User: The target is a DUF985 domain-containing protein from Deinococcus.

Target sequence: MNFHHRPQDTQLGCLYLSVHALTGDATLLEHLPDPSAPRYYVRLAERGLMAFTLFCAEPPLPGTPAEFWTGLRARFTASNATGERHAPLLVSIPGGTPGWLHQVALAIPIHPDEDTVRVSDSNFPTPLDCNWTAFLGSEYGEAHRVEMLAPLTLDAYPPPEEPHEEEPAHPDRPAARHCRHRPG

Starting binder: KKIVDILDILYYIEIEIDSLEEVAEYVEDIIEEDSDDDDDNKEKVLKRVKKRKKELKKIKKKLL

This is the structural model for those sequences.
Amino acid sequence: MNFHHRPQDTQLGCLYLSVHALTGDATLLEHLPDPSAPRYYVRLAERGLMAFTLFCAEPPLPGTPAEFWTGLRARFTASNATGERHAPLLVSIPGGTPGWLHQVALAIPIHPDEDTVRVSDSNFPTPLDCNWTAFLGSEYGEAHRVEMLAPLTLDAYPPPEEPHEEEPAHPDRPAARHCRHRPG
Amino acid sequence: KKIVDILDILYYIEIEIDSLEEVAEYVEDIIEEDSDDDDDNKEKVLKRVKKRKKELKKIKKKLL
Repeated sequence: MNFHHRPQDTQLGCLYLSVHALTGDATLLEHLPDPSAPRYYVRLAERGLMAFTLFCAEPPLPGTPAEFWTGLRARFTASNATGERHAPLLVSIPGGTPGWLHQVALAIPIHPDEDTVRVSDSNFPTPLDCNWTAFLGSEYGEAHRVEMLAPLTLDAYPPPEEPHEEEPAHPDRPAARHCRHRPG
Repeated sequence: KKIVDILDILYYIEIEIDSLEEVAEYVEDIIEEDSDDDDDNKEKVLKRVKKRKKELKKIKKKLL
């Protein structure tokens, strides 16, 4: 899986730059610097996108982050009808400032023959690669919040009749609002 | 086996519903707080989010 990776040239870019890495939608980048988290989610919805929370560490869950990741990988692998090698995710990790978060784009391996994790972190000039074991021990594996990005609707506005969609889901916790994302 | 699969689907639908409710609240709060030139666009977003939530609730009801 290839990212539309862009490093930040100023602070306050990690939210929109990580979404751009997954989508290639440069329209979001016209709204830099990143806004507050509530306004960020609304901006995504204006673009027809929703971030669905698969995991949040607040409140803390029983178990370890490694147990979450292993379970998520196994479930994505089992439901992988198209044979994709990676699943795209948005992941927030603790920033350097207490109470602040930094968001990155991830591609986790979901095929039996794949073991590489790819990371688009706007703090670096290029994407980063590591194997699964190294990922689990990394700062990225100690995620605070893990989200899946999905389309909100099939078109810009609902048609006269009701469209019915079942978006496949993944295990885990309801969304929780928490710390501010760090500037940049 | 199938019972577990159905519970997984219901769990994901709840995650989507919760996320949609959260975004709807954000849109409503922003409209009230900052009545600016984008209110029409935000009202359209709110309708779309609420419609999607209704659709997911219907699906959840059929699975129960």

Advisor: All structures and binding changes here are computational predictions, not measurements.

User: Is binding up, down or flat after the binder substitution E16->Q?

Advisor: Up, as predicted, so Q16 is carried forward. In the binder's first helix, E16 only grazes target F52, whereas Q16 rests against target strand residues M50 and F52 in a shifted pose. A neutral amide probably suits this hydrophobic patch better than a negative charge.

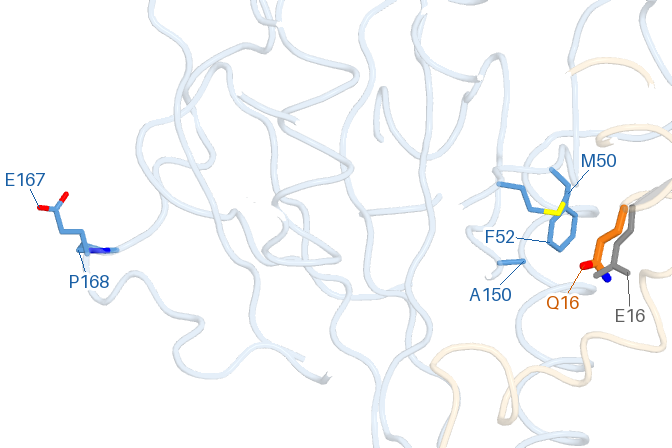
E16->Q near target M50 and F52, with the old side chain gray, the new one orange and target residues blue. Each close-up shows one of several predicted models, with close polar atoms joined by dashes; some don't hold up in repeat predictions, and the text doesn't count them.

User: With I15->M and V27->I, is binding tightened or loosened?

Advisor: Tightened, by the look of the prediction, and both are kept. Along the first helix, binder position 15 moves from target F52 to L54, while position 27 stays on target V42. The pose shifts, and binder K42 gains a salt bridge to target E46. Flexible methionine may fit the strand better, but this variant cannot separate the two substitutions.

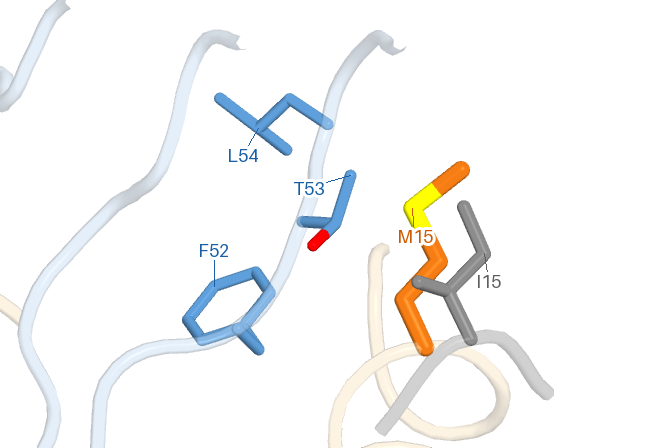
I15->M beside target F52, T53 and L54.

User: Were the binder to carry I3->Y, Y12->W, L20->F and K42->H, how would it fare?

Advisor: Likely far worse than the best design so far, with no reliable pose predicted. Binder L20 had rested on target M50, and binder K42 had paired with target E46. Extra bulk or a lost charge could be responsible, though no single substitution can be blamed.

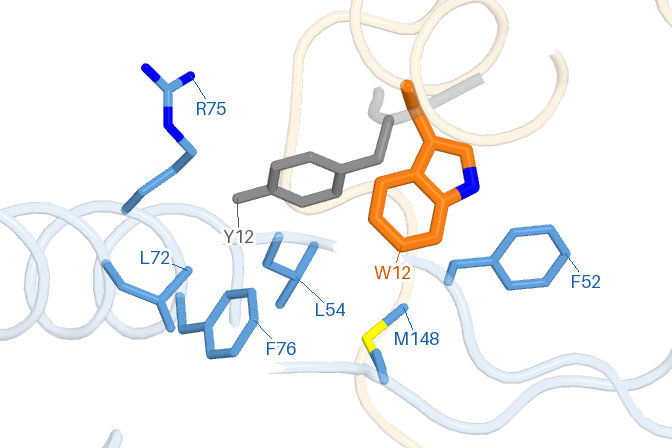
Y12->W among target F52, L54, R75 and F76.

User: Would K1->F, I9->P, E14->Q and V45->T count as affinity-maturing?

Advisor: Yes, predicted affinity improves, making this the best design so far. In the binder's opening loop, K1 had no steady partner, but F1 lies against target F55 and F68. The pose shifts, bringing binder I3 onto target G71 and binder I6 onto target F68 and G71. Binder P9 brushes target R75, Q14 stays free, and T45 retains the contacts with target A45 and E46. Better loop packing may explain the gain, but the credit belongs to the set.

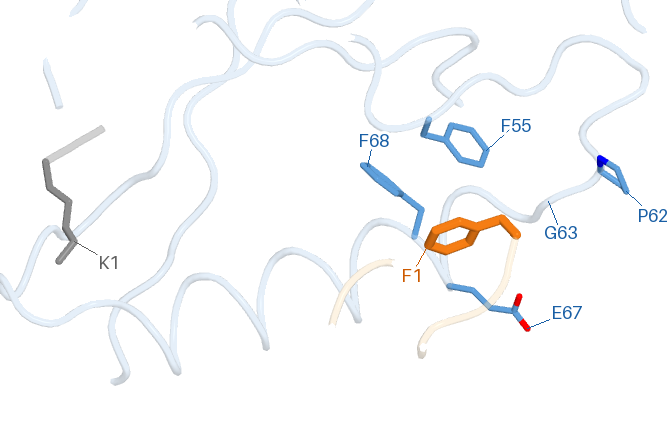
K1->F near target F55 and F68.

User: Consider I3->S with E25->S. Does the pair raise, lower or preserve binding?

Advisor: It roughly preserves predicted binding and is not adopted. Binder position 3 trades packing on target G71 for a light touch on P62, while binder position 25 has no steady partner either way. Neither original side chain seems essential.

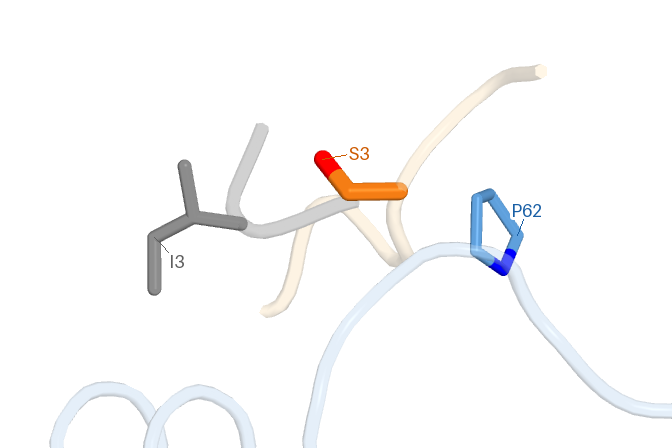
I3->S beside target P62.

User: Claim: the variant with K42->R and V49->K beats the best design so far. Agree or disagree?

Advisor: Disagree; it is predicted to bind far worse and cannot be placed with confidence. In the binder's second helix, K42 had contacted target V42 and E46, and V49 had skimmed target A45 and L152. Arginine keeps the charge but changes the shape, and lysine adds charge near nonpolar groups. Either might disrupt the fit.

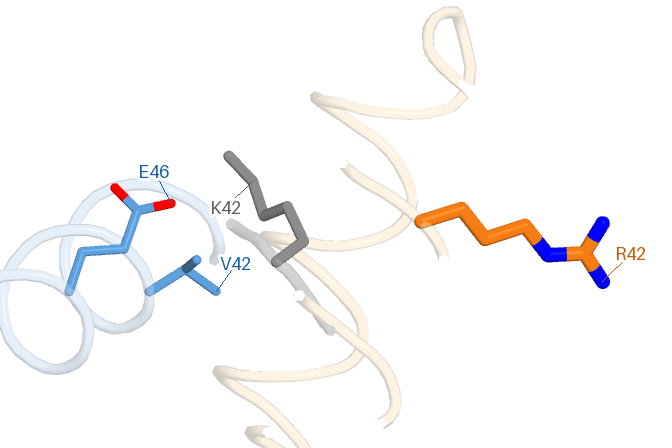
K42->R beside target V42 and E46.

User: Up, down or flat after P9->Q, I27->W, D34->Q and N41->H?

Advisor: Far down in the prediction, with no dependable pose. Binder P9 and N41 had made only glancing contacts. Tryptophan may crowd target V42 where binder I27 sat, and glutamine cannot reproduce binder D34's salt bridge to target R39, but these effects are not isolated.

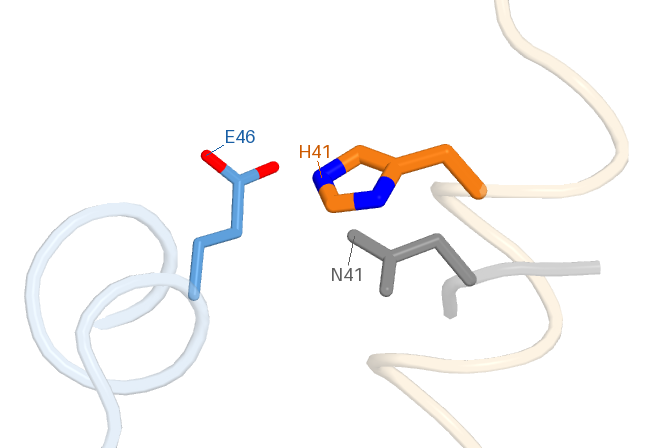
N41->H beside target E46.

User: Does M15->I tighten or loosen binding?

Advisor: It loosens modelled binding, so M15 stays. In the best design so far it lies against target T53, whereas isoleucine only grazes T53 and L54. The pose shifts, and binder F1 and I3 lose their previous partners. This lone reversal supports methionine, perhaps because its longer, unbranched chain reaches the strand more easily.

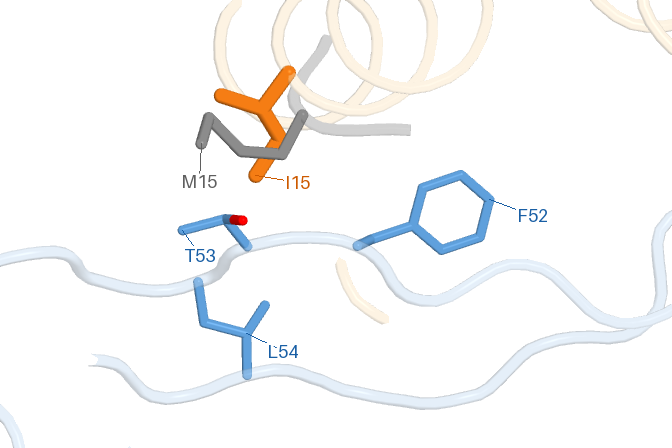
M15->I beside target F52, T53 and L54.

User: How would the binder fare with Y12->W alone?

Advisor: Likely on par with the best design so far, so Y12 stays. Tyrosine contacts target L54 and R75, and tryptophan adds target F52 and L72 without a predicted gain. This suggests that W12 alone did not sink the earlier combination, although the background differs.

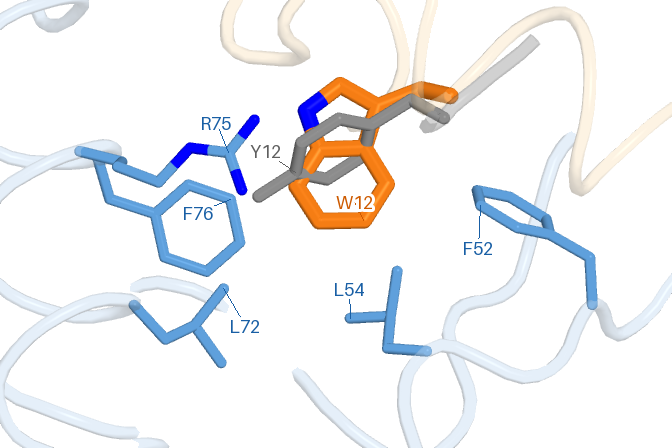
Y12->W among target F52, L54, L72 and R75.

User: Would P9->Y with V23->Y mature affinity?

Advisor: No, predicted affinity erodes sharply. Binder position 9 leaves target R75 for P160 and P163, hydrogen bonding to the P160 backbone. Binder V23 had only skimmed a target helix, where Y23 now presses on V42, A45 and E46. These contacts belong to a different pose, so the larger rings may not fit the earlier one.

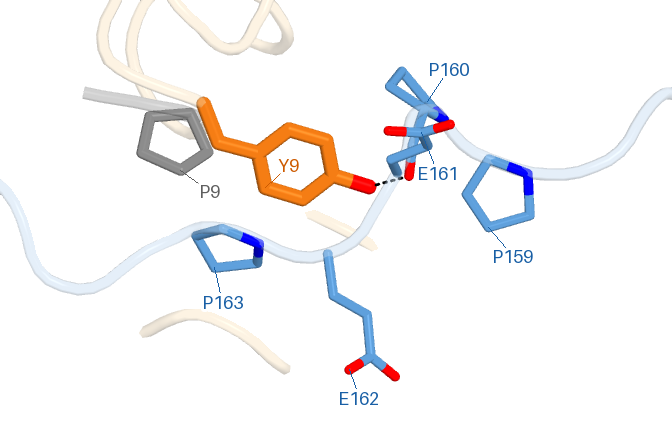
P9->Y near target P160 and P163.

User: Consider I3->S by itself. Is binding raised, lowered or preserved?

Advisor: Preserved, according to the model, so I3 remains. Serine again swaps target G71 for a brush with P62. Binder F1 also loses target F55 and F68, while binder V4 and Y11 gain packing on target L61 and L54, respectively. The contacts at the loop's tip appear replaceable.

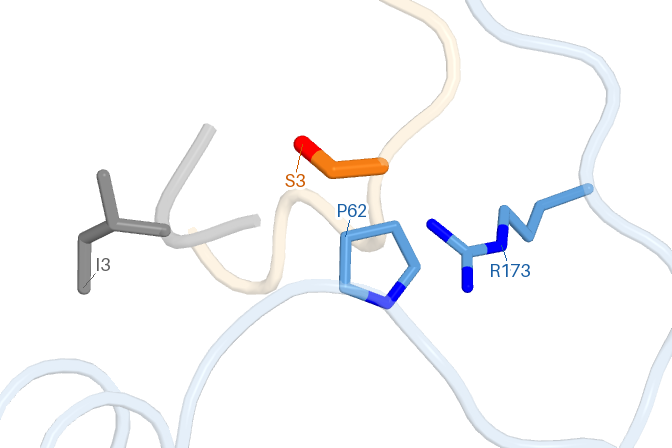
I3->S near target P62 and R173.

User: Claim: E25->S alone makes a better binder. Agree or disagree?

Advisor: Disagree; computed binding is about equal, and it is not kept. Neither side chain at this first-helix position steadily touches the target. The pose shifts and binder I3 and I6 leave target G71, at no apparent cost.

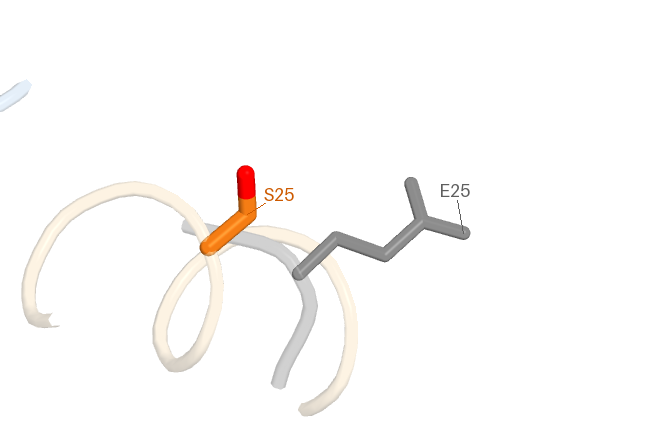
E25->S, with no target residue close enough to draw.

User: Is binding up, down or flat with M15->H, L20->D, K42->L and R48->V?

Advisor: Predicted binding is far down, and no convincing pose emerges. Binder M15 and L20 had rested on target T53 and M50, while binder R48 made only light contact. Aspartate probably suits target M50 poorly, and leucine cannot form a salt bridge with target E46, but each substitution's share is unknown.

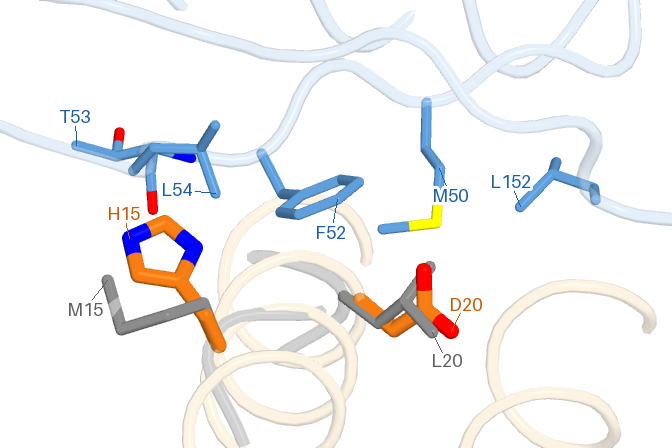
M15->H and L20->D near target M50, F52 and T53.

User: With Y12->V, is binding tightened or loosened?

Advisor: Seemingly neither in the prediction, so Y12 is retained. Valine meets target F52 instead of L54 and R75, and the shifted pose takes binder F1 and I6 off target F68. Position 12 apparently does not need an aromatic ring.

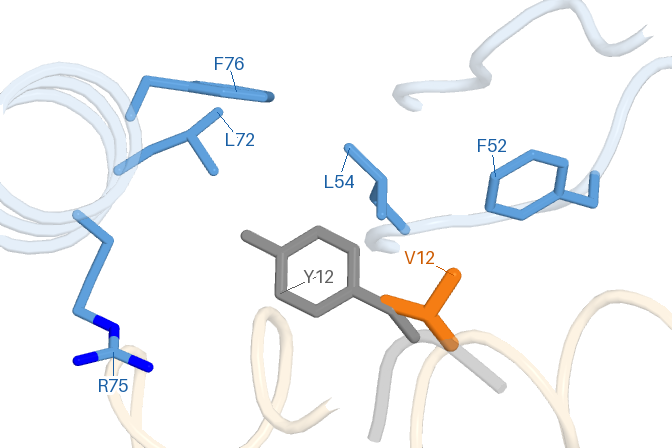
Y12->V among target F52, L54 and R75.

User: Were the binder to carry L7->N, I30->V, R48->L and R52->P, how would it compare?

Advisor: Likely far worse than the best design so far. In the loop, binder position 7 loses its backbone hydrogen bond and close packing with target R75. Binder V30 still meets target R39 and V42 and adds P38, while binder L48 remains peripheral. Binder P52 only grazes target L152, where arginine had packed, and proline may distort the second helix. Several losses could be combining.

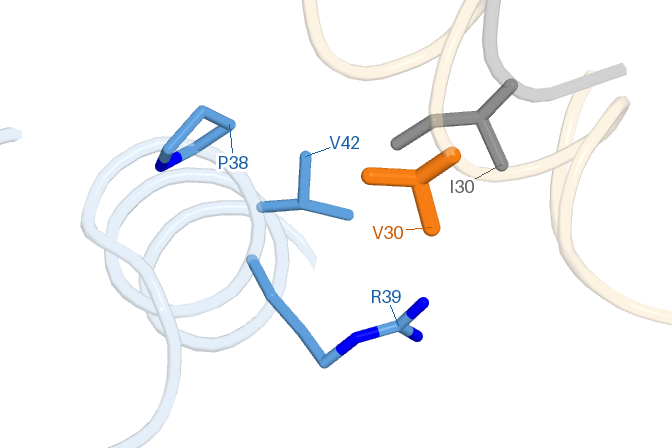
I30->V beside target P38, R39 and V42.

User: Would L7->A, I30->V, R48->A and V49->I be affinity-maturing?

Advisor: No, expected affinity falls steeply. As the pose shifts, binder position 7 leaves target R75 for M148, binder V30 only brushes target R39, and A48 has no steady partner. Binder I49 settles against target L152, but that apparently cannot offset the shortened side chains.

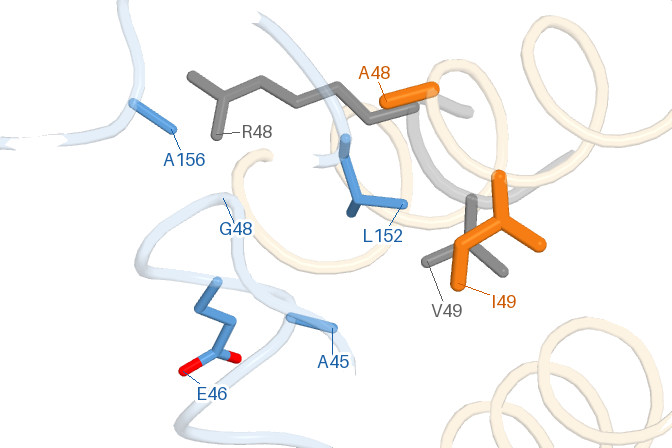
R48->A and V49->I near target A45, E46 and L152.

User: Which design is best overall, and what does this target want?

Advisor: The best carries K1->F, I9->P, E14->Q, I15->M, E16->Q, V27->I and V45->T. It is predicted to bind far better than the start, with a confidently modelled interface.

Final binder: FKIVDILDPLYYIQMQIDSLEEVAEYIEDIIEEDSDDDDDNKEKTLKRVKKRKKELKKIKKKLL

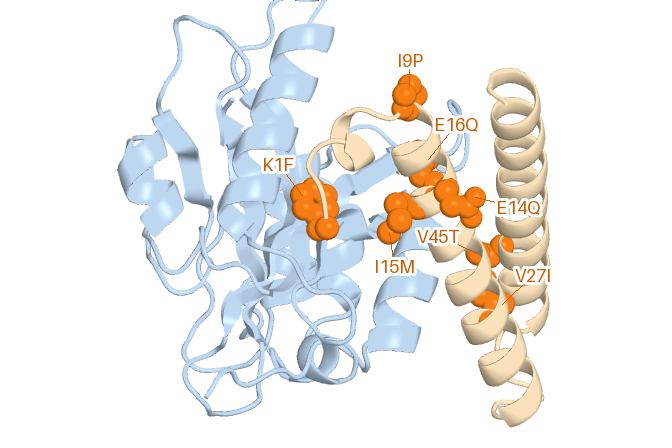
The final complex, with the target pale blue, the binder pale orange and side chains that differ from the start as orange spheres.

Along the target strand from M50 to L54, the predictions favor neutral Q16 and flexible M15 in the binder, the two choices supported by single substitutions. Binder L20 adds hydrophobic packing there, and Y11 and S19 hydrogen bond to the target backbone.

On less direct evidence, they favor hydrophobic binder residues Y26, I27 and I30 against the target helix around V42, flanked by acidic D34 facing target R39 and basic K42 facing target E46. Binder L7 holds target R75, and binder R52 rests on target L152. Binder positions 3 and 25 tolerate serine, and position 12 accepts tyrosine, tryptophan or valine.

The predictions disfavor combinations that remove the salt bridges, put large rings at binder positions 20, 23 or 27, add charge at 20 or 49, or replace L7 while trimming I30. Those warnings come from grouped substitutions, so the individual causes remain uncertain.